Round-by-Round Edits to a Nanobody Against a DinB-like Domain-Containing Protein

The target is a DinB-like domain-containing protein from Paenibacillaceae.

Target sequence: MEYGMVNVLDRHLEPVLVMLEQLVEVCPEDIWLDRRRNYWKHVLHAITGIAFWMRQQDETFQLPDFGNGISPDFEDESTASPTMAEVTGYIRQMKDKAVGFLKQLDDSGLLAASAVYPPMTQADVVIMQIRHIQHHIGYCNHILSESGHHTVLWQG

Starting nanobody (binder), numbered sequentially along the chain: QVQLQESGGGLVQAGGSLRLSCAASGHTFSISAVGWFRQAPGKEREFVGAIGWSDGITSYADSVKDRFTISRDNAKNTVYLEMNNLKPEDTAVYYCAAAEWAPIPSPYSWMYEYWGQGTQVTVSS

This is the structural model for those sequences.
Amino acid sequence: MEYGMVNVLDRHLEPVLVMLEQLVEVCPEDIWLDRRRNYWKHVLHAITGIAFWMRQQDETFQLPDFGNGISPDFEDESTASPTMAEVTGYIRQMKDKAVGFLKQLDDSGLLAASAVYPPMTQADVVIMQIRHIQHHIGYCNHILSESGHHTVLWQG
Amino acid sequence: QVQLQESGGGLVQAGGSLRLSCAASGHTFSISAVGWFRQAPGKEREFVGAIGWSDGITSYADSVKDRFTISRDNAKNTVYLEMNNLKPEDTAVYYCAAAEWAPIPSPYSWMYEYWGQGTQVTVSS
């Protein structure tokens, strides 16, 4: 079995991306649309971190708006809600982006500075995504549990 | 949760100085960064500057660089925006915002989960 650090990081990133997709799949429509809970904003905010931090050199960042002006900004309470299908599609796109990002690295590449924020290494960027996504998974699971619905289980 | 309250806004003549405060309460242990944003009437909200909660590393928008200073008082859970050599174009509602678990002083508003109500700054010519 390959024990390289890139493989270790991928082994921990992949499960949180799976769980994030499952949060969309299991979410009841009334919870999804409830502006008081911000469920989909937590999901979209978490996955947007992949788009921002795991960029190639000179790649331009764009917020996901699905062509209809959707805003993941928590301050924008007037935004329309995206569909579950739109968000699922974006998560899958970002899973592919993360896989591509990691495939270009070897263990020495993990110590190189981030193109996005040079005070961080590429390893810092990947670990930060794992931590950030898991944080918002926890928030969404609390919303589901508080509302009497099945939560997304830990992926090992 | 985290609550933020801005204070210290007001009317000041061009060339003057003003210090804004952002007092954090609630689950302040979880704060990783605090940012200052501003919004003038009819304009989009714009980044002013930010500070890392634990490391004190700051970043600033080019338009305010060398005129504005962000600092933190750990004992008071308060972040300050010290504004010097104020210009009429600095007139805006100033907001502080906090990011939880996202560790950088980011210029991007979408990274901040908690927002204050804002404080008005008016710079007269």

Every structure and every verdict on binding below is computed, and no experiment stands behind any of them.

Round 1. This round pairs I104R with S109T, both in the binder's CDR3 loop. In the starting design, Ile104 packs against the target's Trp53 and Tyr117, while Ser109 hydrogen-bonds to the target's Asp73. The double variant's predicted binding to the target underperforms the incumbent, so the starting design stays. The model finds no trustworthy placement for the variant, so its new contacts cannot be read. Arg is charged where Ile is greasy, which may suit an aromatic patch poorly, but the pairing leaves each edit's share unknown.

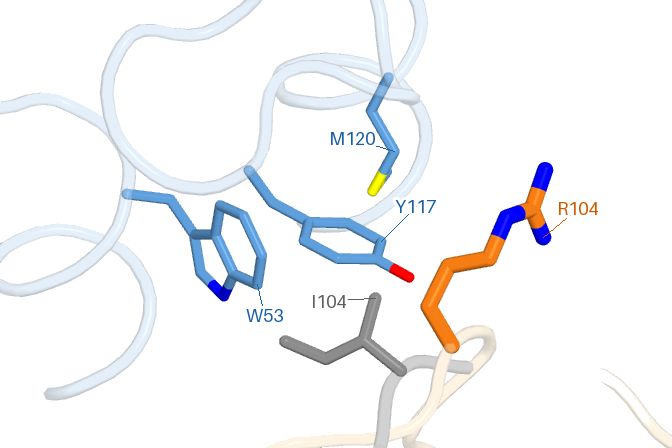
Close-up of I104R near the target's Trp53, Tyr117 and Met120, with the old side chain in gray, the new one in orange and the target's residues in blue. Each close-up shows one of several predicted models, with close polar atoms joined by dashes; the discussion ignores those that don't recur across predictions.

Round 2. The single edit is W101F, in CDR3. The binder's Trp101 has no steady contact with the target in the incumbent. With W101F in place, the binder is predicted to outbind the incumbent, and the edit is carried forward. Phe101 now packs against the target's His132 and His135. A likely reason is size: Phe keeps an aromatic ring but is smaller than Trp, and may settle more easily beside the histidines.

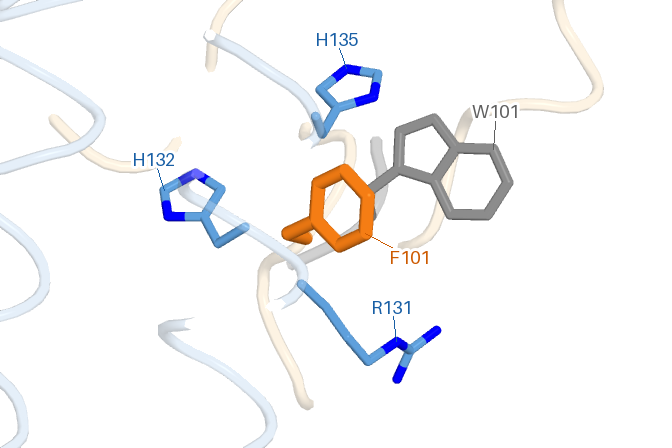
Close-up of W101F with the target's Arg131, His132 and His135.

Round 3. Two CDR3 positions change together, I104Y and S109R. In the incumbent, Ile104 packs on the target's Tyr117, and Ser109 hydrogen-bonds to the target's Asp73. The interface after both edits is predicted to be plausibly more stable, and both are carried forward. Tyr104 packs on the target's Trp53 as well as Tyr117. Arg109 forms a salt bridge with the target's Asp73, and its side chain hydrogen-bonds to the backbone of the target's Glu75. Elsewhere, the binder's Trp110 gains packing on Asp73, while its Arg45 loses packing on Glu75. An aromatic ring near aromatic residues and a positive charge near acidic ones both make sense, though this round cannot separate them.

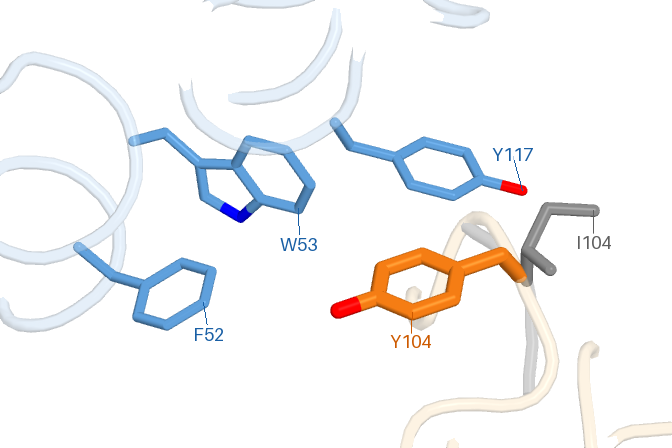
Close-up of I104Y with the target's Phe52, Trp53 and Tyr117.

Round 4. Y104L acts alone on the newly placed Tyr104, which packs on the target's Trp53 and Tyr117. Summary for Y104L: a predicted setback, so the incumbent keeps Tyr104. Leu104 still packs on Tyr117 but no longer on Trp53. Around it, the binder's Arg45 loses its salt bridge with the target's Glu75 and Trp110 loses packing on Asp73, while Arg109 exchanges its hydrogen bond to the Glu75 backbone for a salt bridge with Glu75. Leu is greasy but has no aromatic ring, which may be what this spot misses.

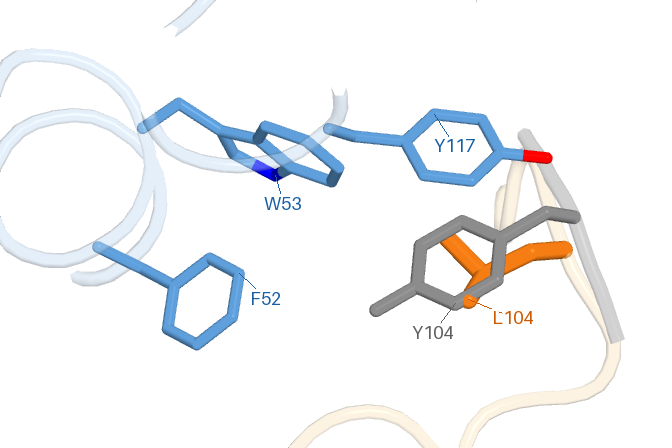
Close-up of Y104L with the target's Phe52, Trp53 and Tyr117.

Round 5. A99D and W110F are combined. The binder's Ala99 has no steady target contact. Trp110 packs on the target's His45, Thr48, Phe52, Phe61, Leu63 and Asp73, and its backbone hydrogen-bonds to His45. As a variant of the incumbent, the pair is predicted to be a weaker binder of the target, and neither edit is kept. Asp99 still touches nothing steadily. Phe110 keeps the backbone hydrogen bond to His45 and adds one to Asp73, but no longer packs on either residue. The binder's Glu100 also loses packing on His135, and Phe101 loses Arg131. Phe is smaller than Trp and may fill this site less fully, though A99D could contribute too.

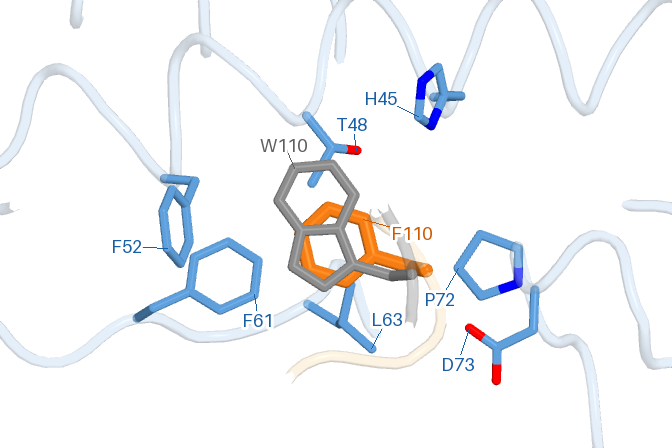
Close-up of W110F with the target's His45, Thr48, Phe52, Phe61, Leu63, Pro72 and Asp73.

Round 6. G52L, in CDR2, joins E113F, in CDR3. The binder's Gly52 has no steady target contact, while Glu113 hydrogen-bonds to the target's His45 and packs on His45 and Phe74. In this model, the two edits appear to leave the binder better at binding the target, and both are carried forward. Phe113 packs on the target's Lys41, His42, His45, Phe74 and His136. Leu52 still makes no steady contact. Trp110 adds Gly49 and Trp115 adds Phe74, although Arg45 loses its salt bridge with Glu75 and Arg109 its hydrogen bond to the Glu75 backbone. The broad aromatic packing of Phe113 is the likelier source of the gain, but G52L is not tested apart.

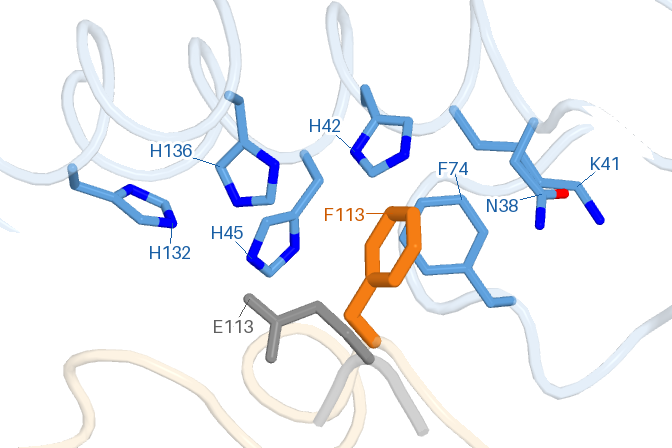
Close-up of E113F with the target's Asn38, Lys41, His42, His45, Phe74, His132 and His136.

Round 7. Y108M is a lone CDR3 edit. The binder's Tyr108 packs on the target's Phe52. The Y108M variant's predicted binding to the target parallels the incumbent, which therefore stays unchanged. Met108 packs on Phe52 and also on Phe61. Both side chains are large enough to lie against Phe52, which may be why the swap costs little; the extra contact brings no clear predicted benefit.

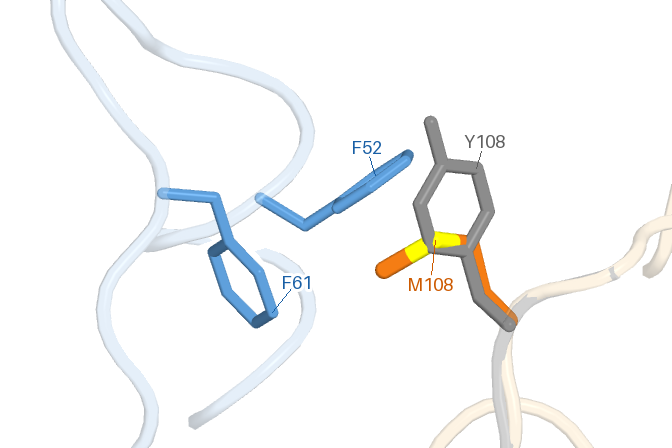
Close-up of Y108M with the target's Phe52 and Phe61.

Round 8. S30M, in CDR1, is paired with P103E, in CDR3. The binder's Ser30 makes only fleeting contact with the target's His135 and Tyr139, while Pro103 packs on Trp53, Met120 and Met128. With both edits in place, the binder is predicted to fall far short of the incumbent, so neither is kept. Met30 packs on Tyr139. Glu103 stays against both methionines but loses Trp53. Placing a negative charge in this greasy setting is a plausible cause, though the pair is not separated.

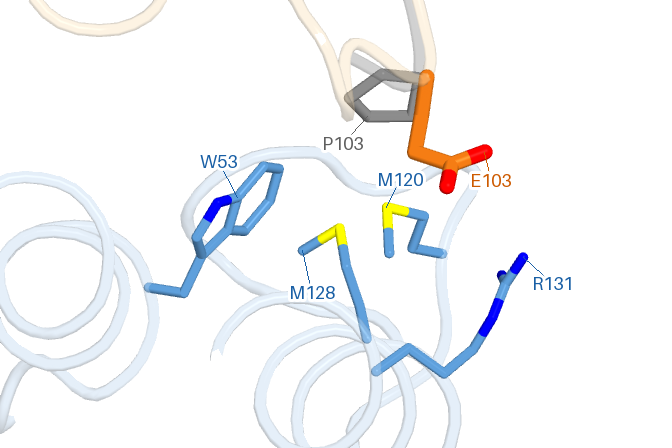
Close-up of P103E with the target's Trp53, Met120, Met128 and Arg131.

Round 9. Y104F and W110I arrive together. Tyr104 packs on the target's Trp53 and Tyr117. Trp110 packs on His45, Thr48, Gly49, Phe52, Phe61 and Leu63, with its backbone hydrogen-bonded to His45. The interface after these edits is predicted to be far less stable, and the incumbent stands. The variant's pose is too uncertain to show what replaces the old contacts. Ile is smaller than Trp and lacks its ring, which may matter at 110; what Y104F does alone remains open.

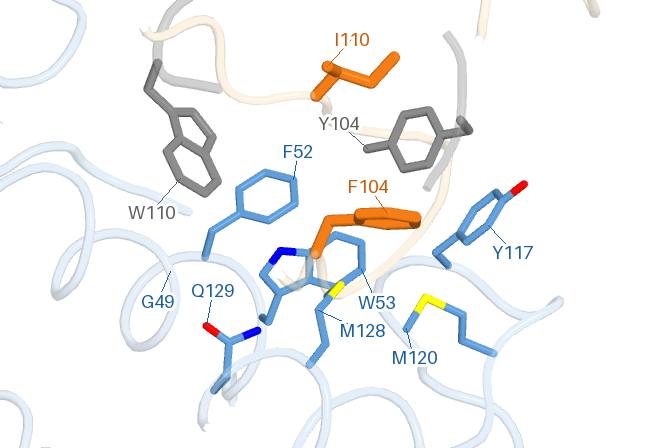
Y104F and W110I laid onto the earlier design's pose, with the target's Gly49, Phe52, Trp53, Tyr117, Met120, Met128 and Gln129.

Round 10. Y104P is joined by F113E, which restores the starting design's residue at 113. Tyr104 packs on the target's Trp53 and Tyr117; Phe113 packs on Lys41, His42, His45, Phe74 and His136. Summary for Y104P with F113E: a large predicted setback, and neither is adopted. The binder's whole pose shifts. Pro104 touches Tyr117 and Met120 but not Trp53, and Glu113 keeps only Phe74. Phe101 trades His135 for Met128. Loss of aromatic surface at both positions may contribute, in proportions this round cannot reveal.

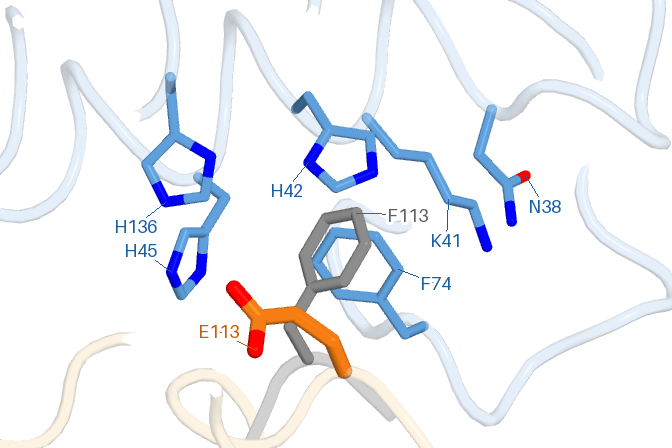
Close-up of F113E with the target's Asn38, Lys41, His42, His45, Phe74 and His136.

Round 11. F101S and Y114I are tried together. Phe101 packs on the target's Arg131, His132 and His135, while Tyr114 hydrogen-bonds to Tyr139. As a variant of the incumbent, the pair is predicted to be a weaker binder of the target, so both residues revert. Ser101 hydrogen-bonds to and packs on His132 alone, and Ile114 has no steady contact. The binder's Glu100 moves its packing from His135 to Tyr139. Ser is small, and Ile cannot hydrogen-bond through its side chain, so either change could plausibly cost something.

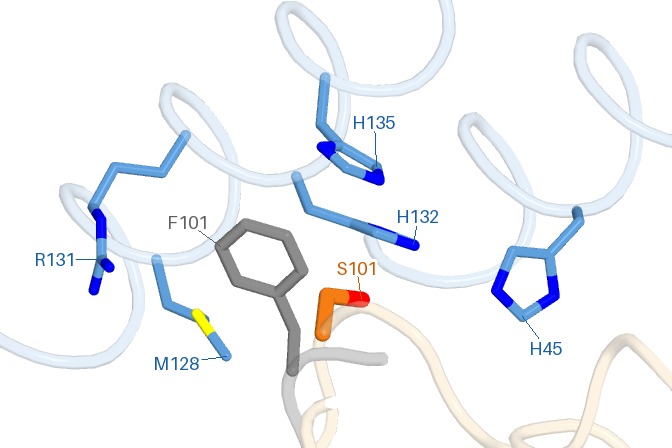
Close-up of F101S with the target's His45, Met128, Arg131, His132 and His135.

Round 12. W110V and M111Y alter neighboring CDR3 residues. Trp110 has the broad packing and backbone hydrogen bond described in round 9, and Met111 packs on the target's Phe52 and Trp53. In this model, the pair appears to leave the binder much worse at binding the target, and the incumbent remains. No dependable pose emerges, so the new contacts are unknown. Val is far smaller than Trp, a possible reason, but the effect of M111Y is not isolated.

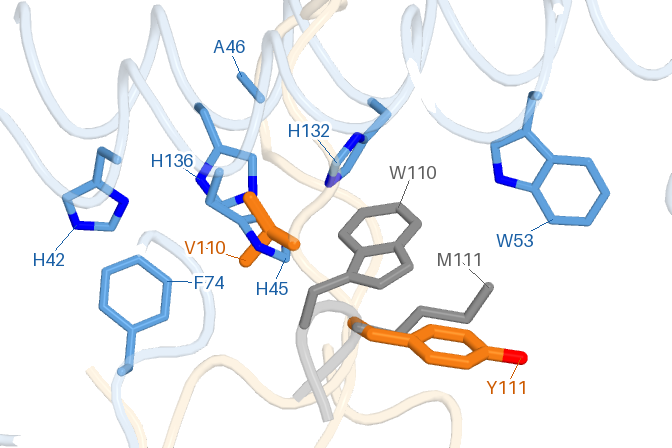
W110V and M111Y laid onto the earlier design's pose, with the target's His42, His45, Ala46, Trp53, Phe74, His132 and His136.

Round 13. Y112V is a single CDR3 edit. The binder's Tyr112 only grazes the target's Asp73 and Phe74. The Y112V variant's predicted binding to the target underperforms the incumbent by a wide margin, and Tyr112 stays. The model cannot settle on a pose for the variant. Such slight original contacts do not explain so large a drop.

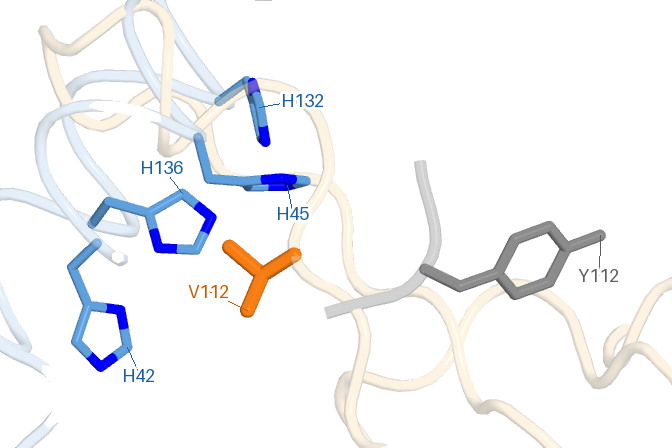
Y112V laid onto the earlier design's pose, with the target's His42, His45, His132 and His136.

Round 14. P103A and Y104K change adjacent residues. Pro103 packs on the target's Trp53, Met120 and Met128; Tyr104 packs on Trp53 and Tyr117. With both edits in place, the binder is predicted to perform far worse than the incumbent, and neither is retained. Ala103 and Lys104 both pack on Tyr117, leaving Trp53 without either. The binder's Trp115 also loses Phe74. Ala is small and Lys charged, so both may serve this greasy patch poorly.

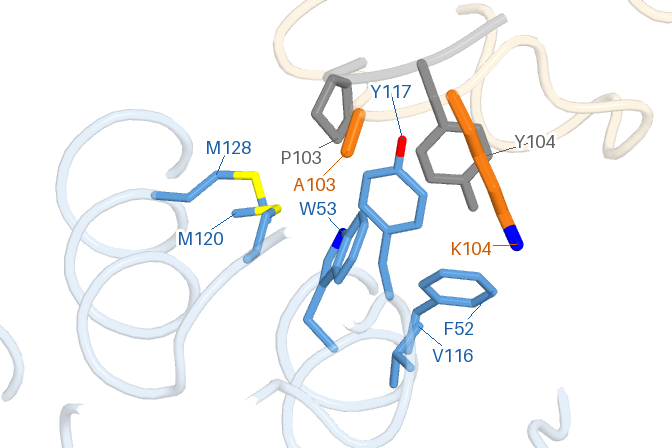
Close-up of P103A and Y104K with the target's Phe52, Trp53, Val116, Tyr117, Met120 and Met128.

Round 15. W110D and F113T are introduced together. Trp110 still has its broad packing and its backbone hydrogen bond to the target's His45, and Phe113 packs on Lys41, His42, His45, Phe74 and His136. The interface after both edits is predicted to be far less stable, and the incumbent stays. The variant has no reliable pose from which to read contacts. Both replacements are smaller and more polar than the aromatic residues they displace, a plausible but unseparated cause.

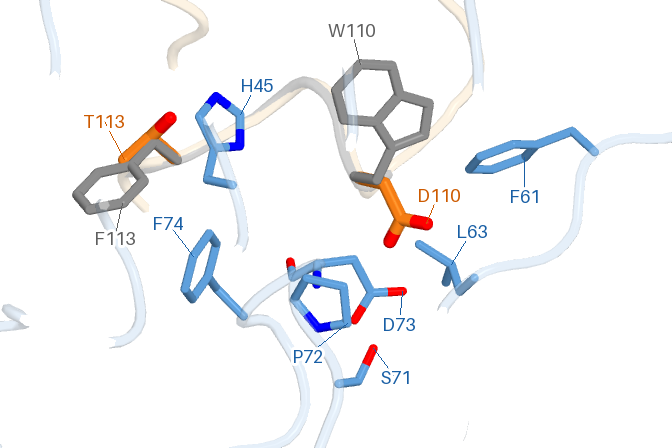
W110D and F113T laid onto the earlier design's pose, with the target's His45, Phe61, Leu63, Ser71, Pro72, Asp73 and Phe74.

The best design overall is the one from round 6, carrying G52L, W101F, I104Y, S109R and E113F. It is predicted to bind far better than the starting nanobody.

Final binder sequence: QVQLQESGGGLVQAGGSLRLSCAASGHTFSISAVGWFRQAPGKEREFVGAILWSDGITSYADSVKDRFTISRDNAKNTVYLEMNNLKPEDTAVYYCAAAEFAPYPSPYRWMYFYWGQGTQVTVSS

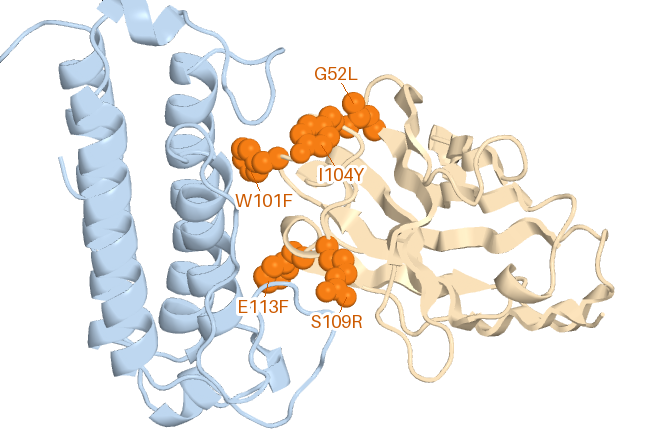
The whole final complex, with the target in pale blue, the binder in pale orange and the side chains that differ from the start as orange spheres.

What this target wants from a binder

The predictions favor a CDR3 rich in well-placed aromatic residues. At 104, Tyr reaches the target's Trp53 and Tyr117; Leu alone is predicted to be worse, and the variants with Arg, Phe, Pro or Lys also fall short, though always alongside another edit. At 110, Trp is favored over every replacement tried, including Phe, again only in paired tests. At 101, Phe is predicted to beat Trp, so fit seems to count as well as aromaticity. At 113, Phe is favored over Glu and Thr, with the same caution about paired edits.

Pro103 suits the patch formed by Trp53, Met120 and Met128, where Glu and Ala appear in far weaker variants. Arg109 matches the acidic Asp73 and Glu75, though its own contribution is not isolated. Position 108 is more forgiving, accepting Tyr or Met. Tyr112 is best left alone, even though its contacts do not show why.

The predictions advise against charged or small side chains at the greasy contacts, and against judging a residue only by what it touches.